The surface this binder covers, on an acyl carrier protein from cyanobacteria, is a stretch of helices and the loops beside them. Exposed leucines, isoleucines and a tryptophan lie among serines, threonines and acidic side chains. The binder is a helical miniprotein of 64 residues, which meets this surface with its second, third and fourth helices.

The target sequence is MSEQAKINETVQDIVLDCIQEVTTQGWGRIQIEQGAAANILAGGGYIDSLGLTSLLIAIEQDIEAELGFTMNLTSTITEITPSSTNPLATVGSLTDYIVDCIHNATVCGGV

The binder starts as MSIEELIKQLEIYAEAEDDKGFLEFLKEIKKNHPDLFQEIKKVVYDEFPDRVKALEKKMKKWRN

The predicted pose of the binder on its target:
């Protein structure tokens, strides 16, 4: 298994685990059983602004704890302007965004 | 740091309308005071509704 594929699986698992935490606490309703296809902000998912904030904080802290990589995911709410993709649409799109940030360490996080 | 001190710091960011600072301080609370974070989220809804609304406005760029 390639190094990129290992990172991808680890990041996706972290995202899904954090979503489960947030939904168990009542801050959202996201069908994590769909894996990468699970909607976050796309039409089938439901999470409000503070729920999304809590999710992104949990993910960035778990990424640092498990992978040693520091990032700023909450900047997607406040600072990053969409270009052609929505990193917050699904589990898969958020996973891809984070993996790309890890790959390009000096340019990700937007701060 | 007590929950009252954390709320006062959030109020400083809220009065300045500093959403970046507000979010960054929420991260600090989750990292350093994880036992208080769930209560702080409830306080944010109850006492800082204008900040919640401002964050929702920013999120609209990502919603379908």

Every structure and outcome here is a computed prediction, and none has been checked in the lab. Each mutant is built on the running best and compared with it, beginning with the starting design. Changes always refer to binder residues.

In the model, does K41->L tighten or loosen the complex? It tightens it a great deal. The lysine, on helix 3, hydrogen-bonds to target Q25 and S54 and rests against target W27 and L50. Leucine keeps only the W27 contact, so a tally of interactions would point the wrong way. A likely explanation is that holding a charge beside these greasy side chains costs more than the hydrogen bonds repay. This mutant becomes the running best.

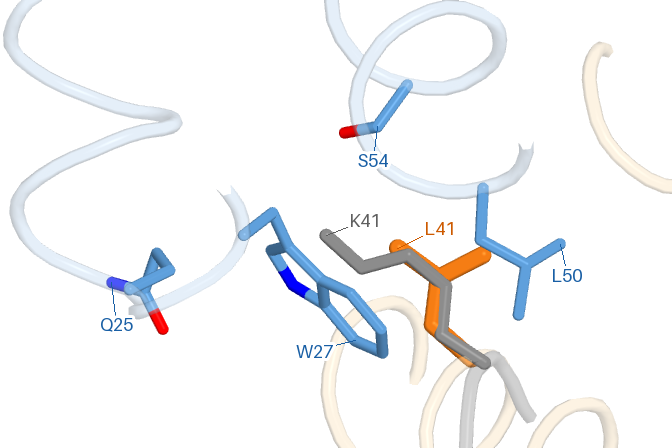
K41->L near target Q25, W27, L50 and S54, with the old side chain in gray, the new one in orange and target residues in blue. In every panel, a dashed line is a polar contact in that particular model; the text counts only contacts that most of the models share.

Is L26->R predicted to gain or lose affinity? It is predicted to lose a lot. The leucine, on helix 2, only grazes target I57, yet with arginine the model finds no reliable way to dock the binder. So light a contact explains little. Perhaps the leucine supports the binder's own fold, where a long, charged side chain would fit badly.

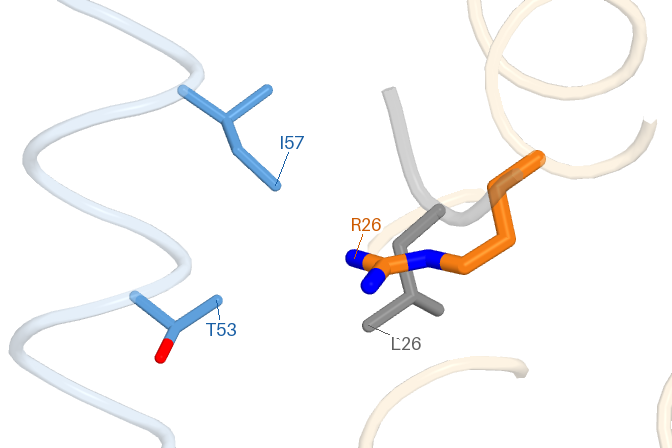
L26->R near target T53 and I57, with the mutant laid onto the earlier design's pose.

Would K27->M count as an affinity-maturing change in the model? No, it sharply erodes predicted affinity. This helix 2 lysine lies against target I57, E60 and T74, forms a salt bridge with E60, and hydrogen-bonds to N72 and T74. Methionine has a similar reach but no charged tip, and the complex no longer settles into a convincing arrangement. The lysine's amino group seems to matter here.

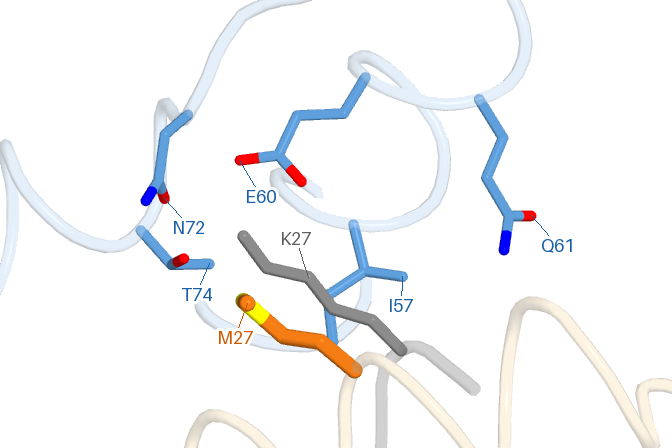
K27->M among target I57, E60, Q61, N72 and T74.

Would K30->R, E56->I and R63->F together be a gain or a loss for predicted binding? A loss. On helix 2, arginine keeps the lysine's salt bridge to target E21, adds one to D62 and hydrogen-bonds to Q61. On helix 4, isoleucine touches target S49 as the glutamate did. Phenylalanine spreads over target L41, S49 and L52, but gives up R63's hydrogen bond to the backbone of target I47. Lost polar contacts may outweigh the additions, though no single change can be blamed.

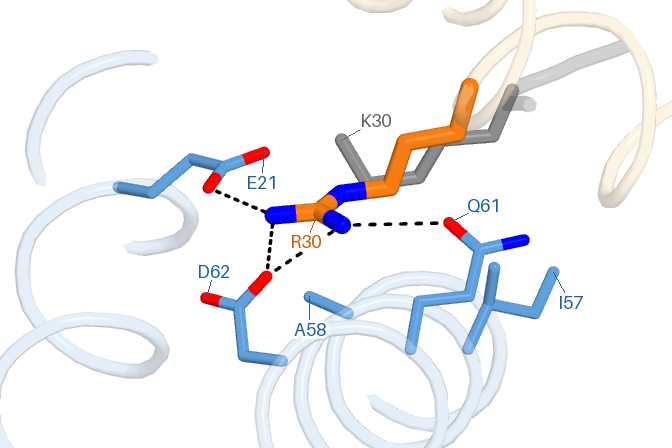
K30->R beside target E21, I57, A58, Q61 and D62.

How would E56->D change the modelled interaction? It would weaken it severely. The glutamate rests against target S49, and shortening it by one carbon leaves the binder without a dependable docked position. The charge is the same and the original contact is modest, so the contacts do not account for a drop this large.

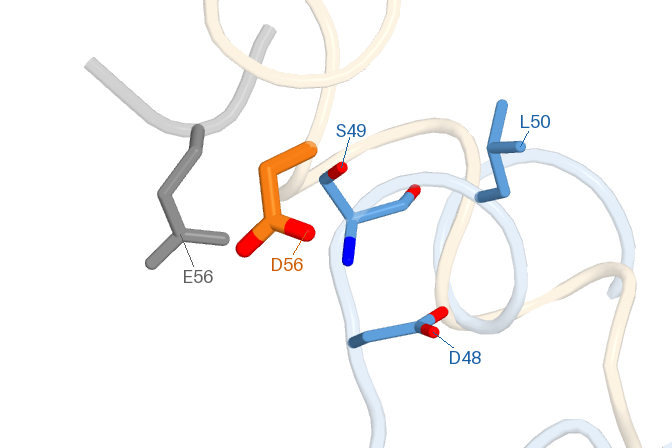
E56->D near target D48, S49 and L50, with the mutant laid onto the earlier design's pose.

Do L26->I, K27->P and E56->L tighten or loosen the computed complex? They loosen it drastically, and no trustworthy docking emerges. Proline removes the lysine's bonds to target E60, N72 and T74 and tends to break a helix. That makes it the natural suspect, but the changes beside target I57 and S49 could also contribute.

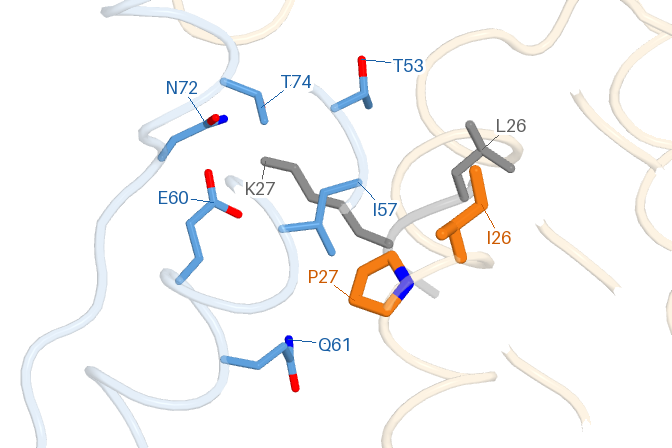
K27->P and L26->I near target T53, I57, E60, Q61, N72 and T74.

Is L36->Q expected to gain or lose affinity? It is expected to gain. Neither side chain at this helix 3 position makes lasting contact with the target. Elsewhere, binder W62 picks up target I80, while binder V52 and K61 lose hydrogen bonds involving backbone atoms. These shifts offer no clear explanation, and the benefit may be indirect. Q36 joins L41 in the running best.

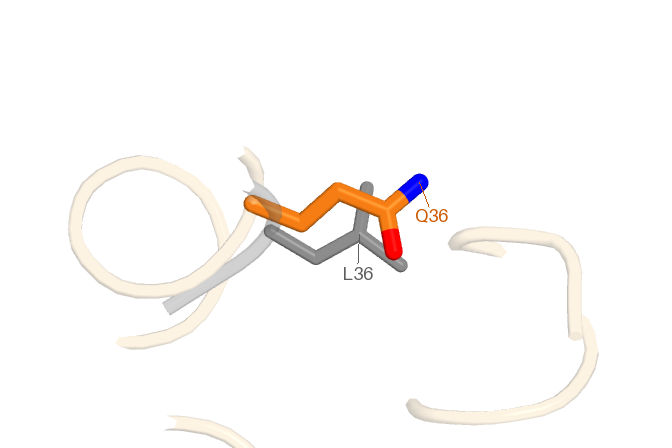
L36->Q, with no target residue close enough to be drawn.

Would K42->E, V52->E and W62->Y mature affinity in the model? No, they erode it badly. E42 leans on target W27, which the lysine hardly reached. E52 hydrogen-bonds to target S49 but brings its negative charge close to D48. On helix 4, the tryptophan nestles among target I77, I80, P82, N86, P87 and L88. Tyrosine finds other contacts, including target T76 and T81, but lets go of I77, I80 and P82. Charge repulsion and a less well-filled pocket are both plausible causes.

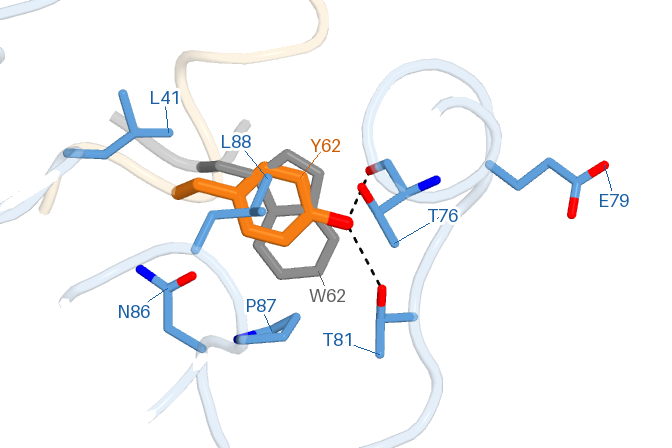
W62->Y among target L41, T76, E79, T81, N86, P87 and L88.

Is K27->E a predicted gain or loss for binding? A heavy loss. The model cannot place this mutant with any confidence. Reversing the charge would put an acid where the lysine pairs with target E60, presumably turning attraction into repulsion.

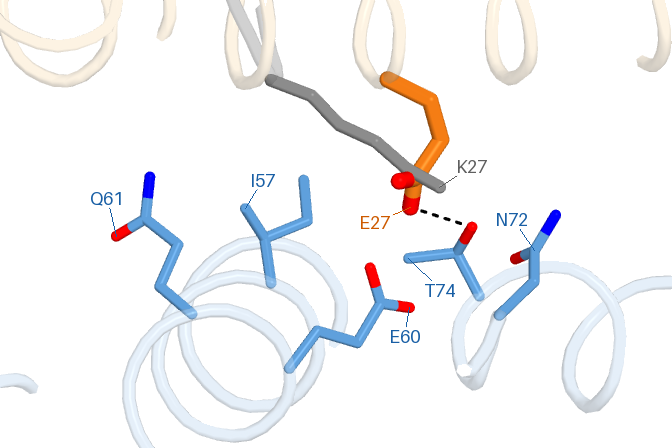
K27->E among target I57, E60, Q61, N72 and T74.

How would K27->M affect the interaction now that the binder carries Q36? It is again predicted to weaken it greatly. The lysine's links to target E60, N72 and T74 cannot be made, and no stable arrangement appears. Since a neutral replacement fares badly too, avoiding repulsion is apparently not enough, and the site seems to want a positive partner.

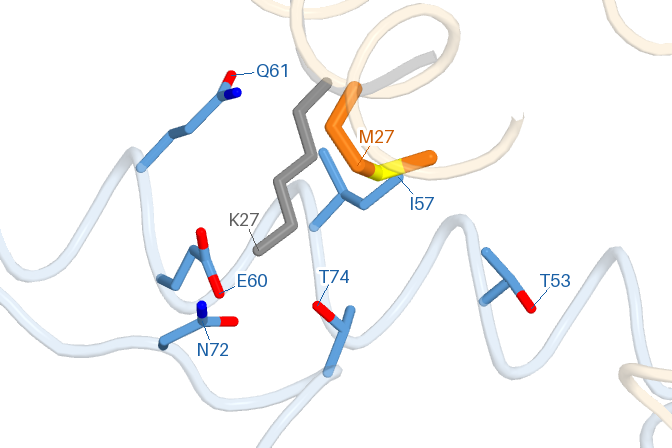
K27->M near target T53, I57, E60, Q61, N72 and T74, with the mutant laid onto the earlier design's pose.

Does K30->A make the modelled complex tighter or looser? Looser. In the running best, the lysine's long chain lies across target I57, A58 and Q61, whereas alanine only brushes I57 and Q61. The lost coverage probably matters, as may the loss of a positive charge near an acidic part of the target.

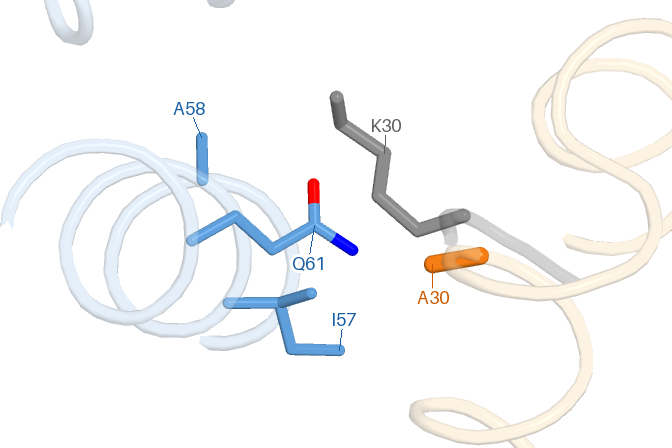
K30->A beside target I57, A58 and Q61.

Are L41->K, K42->D and Y45->S predicted to raise or lower affinity? They are predicted to lower it substantially. The restored lysine recovers its hydrogen bonds to target Q25 and S54, and position 42 stays at the fringe of target W27. Serine gives up the tyrosine's packing against target W27 and scarcely reaches L50. The result fits the idea that this patch prefers nonpolar cover, although the changes cannot be separated here.

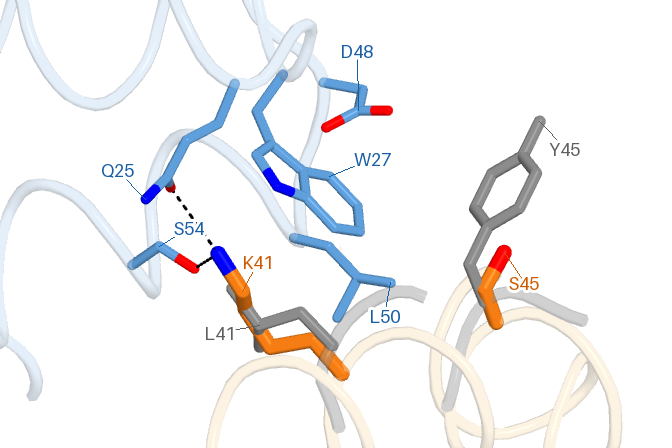
L41->K and Y45->S near target Q25, W27, D48, L50 and S54.

Is L55->F expected to be an affinity-maturing change? No, predicted affinity stays about flat. The helix 4 leucine skims target S49, L50 and T53, and the larger ring settles more firmly on L50. Meanwhile binder M59 loses touch with target S49 and T53, and binder K20 loses its salt bridge to target E79. Gains and losses may simply cancel, and the running best keeps its leucine.

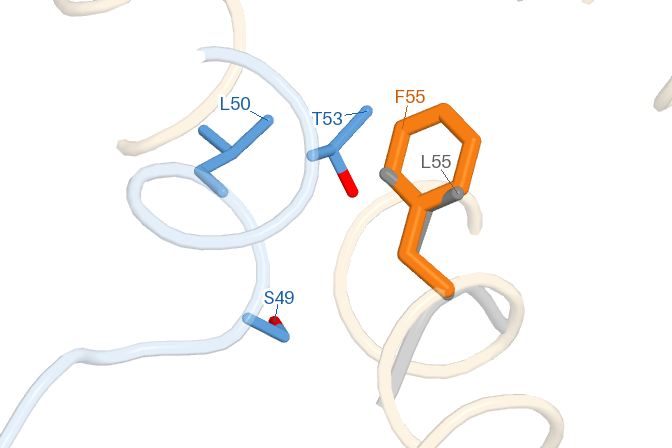
L55->F beside target S49, L50 and T53.

Would K30->Q, Y45->G and E56->D add up to a gain or a loss in computed binding? A loss. Glutamine holds on to target I57 and Q61 but not A58, and it carries no charge. Glycine strips away the ring that covered target W27 and L50, and may loosen helix 3 as well. Aspartate hydrogen-bonds to target S49 in a complex that does dock this time, so its earlier collapse is not a general rule.

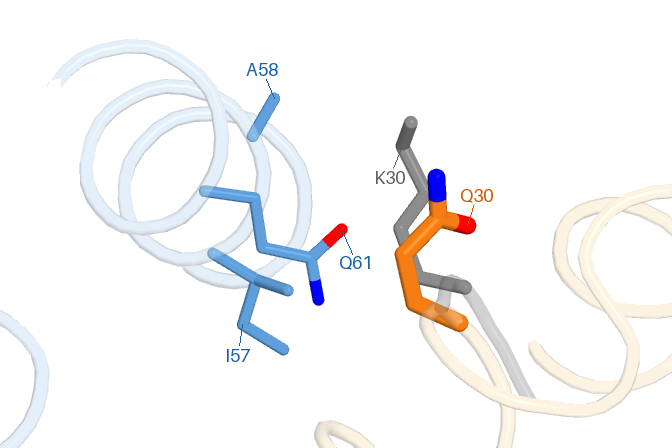
K30->Q beside target I57, A58 and Q61.

What would K30->R, E56->D and M59->I do to the predicted interaction? They would strengthen it. Arginine keeps the packing on target I57, A58 and Q61, adds salt bridges to E21 and D62, and hydrogen-bonds to Q61. D56 hydrogen-bonds to target S49, as does binder R63. Isoleucine keeps the methionine's contacts with target S49 and L52 while giving up T53 and T78.

The arginine's network is an appealing explanation, but it also formed in an earlier mutant that lost ground, and E56->D did poorly alone. The credit belongs to the combination, and all three changes enter the running best.

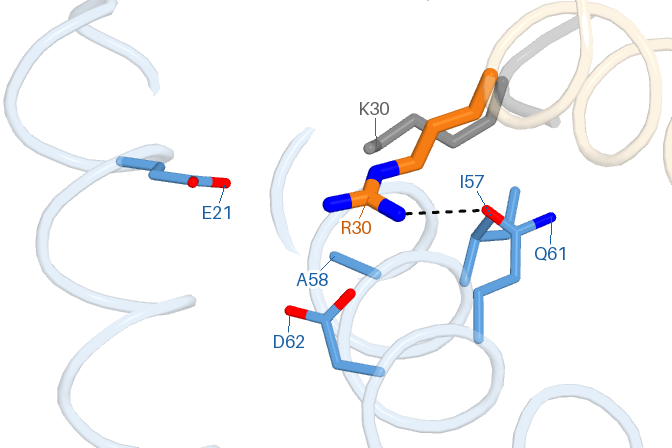
K30->R with target E21, I57, A58, Q61 and D62.

In the model, do Y45->K, K58->A and R63->L tighten or loosen the complex? They loosen it. K45 still touches target W27 and even adds a salt bridge to D48. On helix 4, position 58 trades target T78 for I77. Leucine keeps the contact with target L41 but cannot make the arginine's hydrogen bonds to S49 and the I47 backbone. R63 has now been replaced in two weaker mutants, which suggests those bonds are useful without proving it.

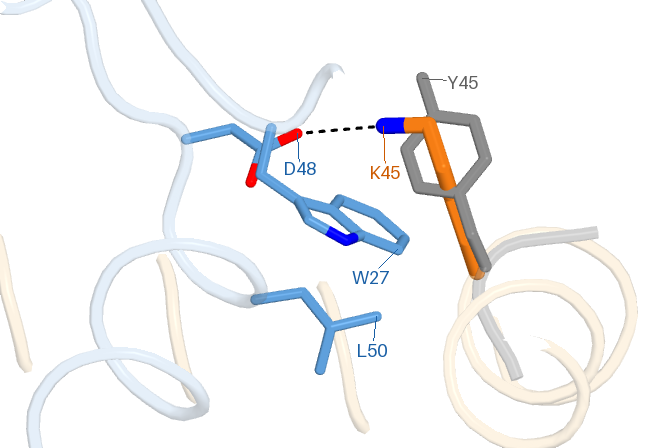
Y45->K near target W27, D48 and L50.

Is Q38->R expected to gain or lose affinity? It is expected to lose a great deal. The helix 3 glutamine rests on target Q25 and hydrogen-bonds to W27, and arginine keeps only the Q25 contact. Farther away, binder K61 and W62 lose hydrogen bonds to the target backbone. The bulkier side chain may unsettle the fit, so a positive charge is no sure asset even on an acidic target.

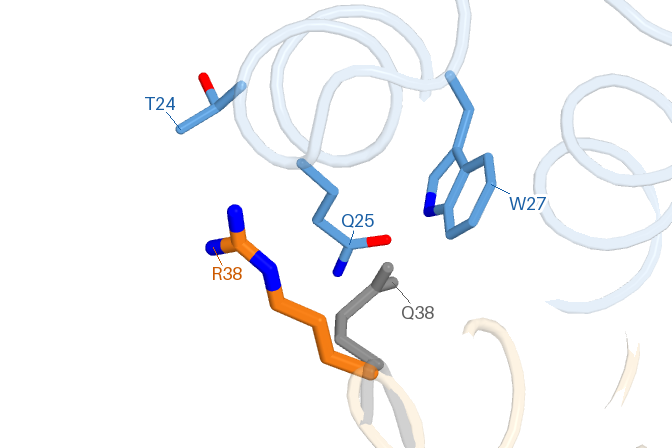
Q38->R beside target T24, Q25 and W27.

Would R30->V mature the predicted affinity? No, it erodes it steeply. Valine still touches target I57 and Q61, but loses A58, the hydrogen bond to Q61 and the salt bridges to E21 and D62. As with alanine, a short, uncharged side chain appears unable to serve both the nonpolar surface and the acids around it.

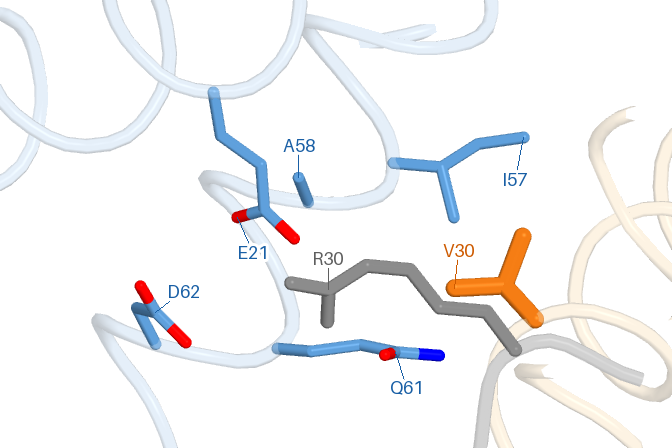
R30->V with target E21, I57, A58, Q61 and D62.

Would R30->A, D56->F and K58->D be a gain or a loss for modelled binding? A large loss, with no credible docked structure. The changes remove the arginine's salt bridges, the aspartate's hydrogen bond to target S49 and the lysine that rests on target T78. Shortening position 30 has been costly on its own, but the other changes may add to the damage.

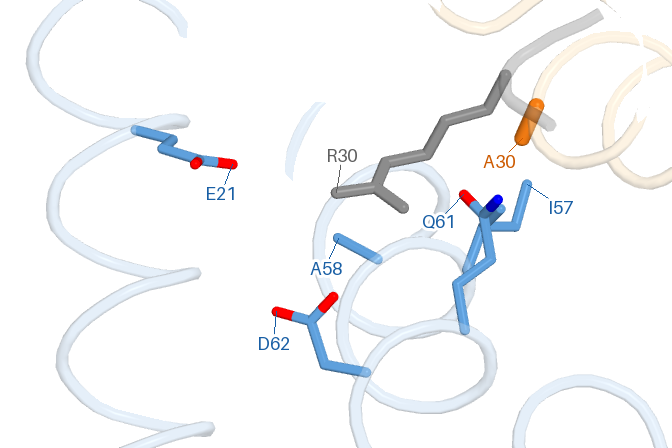
R30->A near target E21, I57, A58, Q61 and D62.

The best design overall carries K30->R, L36->Q, K41->L, E56->D and M59->I. It is predicted to bind far better than the starting design, and the model is confident of its interface.

Its sequence is MSIEELIKQLEIYAEAEDDKGFLEFLKEIRKNHPDQFQEILKVVYDEFPDRVKALDKKIKKWRN

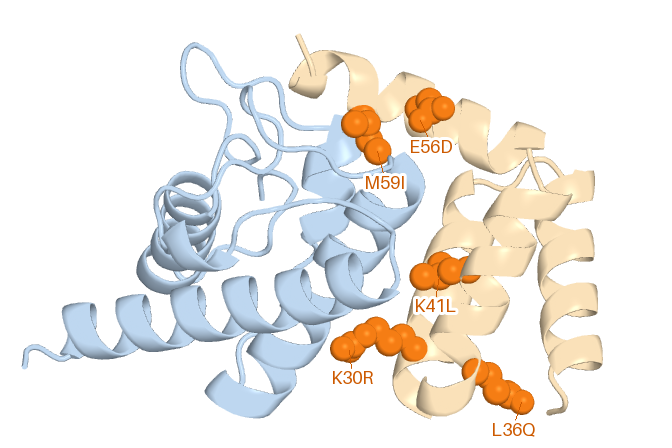
The whole final complex, with the target in pale blue, the binder in pale orange and the side chains that differ from the start as orange spheres.

On helix 2, the predictions favor long, positive side chains that lie across target I57 and reach the acids around it. That means lysine at binder position 27, for target E60, N72 and T74, and arginine at 30, for target E21, Q61 and D62. On helix 3, they favor nonpolar cover for target W27 and L50, supplied by binder L41, V44 and Y45, with Q38 hydrogen-bonding to W27. A polar glutamine is preferred at position 36, away from the interface.

On helix 4, the favored design sets W62 into the pocket between target I77 and L88, packs I59 against target L52, and offers D56 and R63 as hydrogen-bond partners for target S49. The evidence here is softer, because most of these changes come in groups. Position 55 accepts either leucine or phenylalanine.

The predictions argue against replacing K27, putting a short or neutral residue at 30, returning lysine to 41, or placing arginine at 26 or 38. More tentatively, they discourage shrinking Y45 or W62 and bringing an acid at position 52 close to target D48.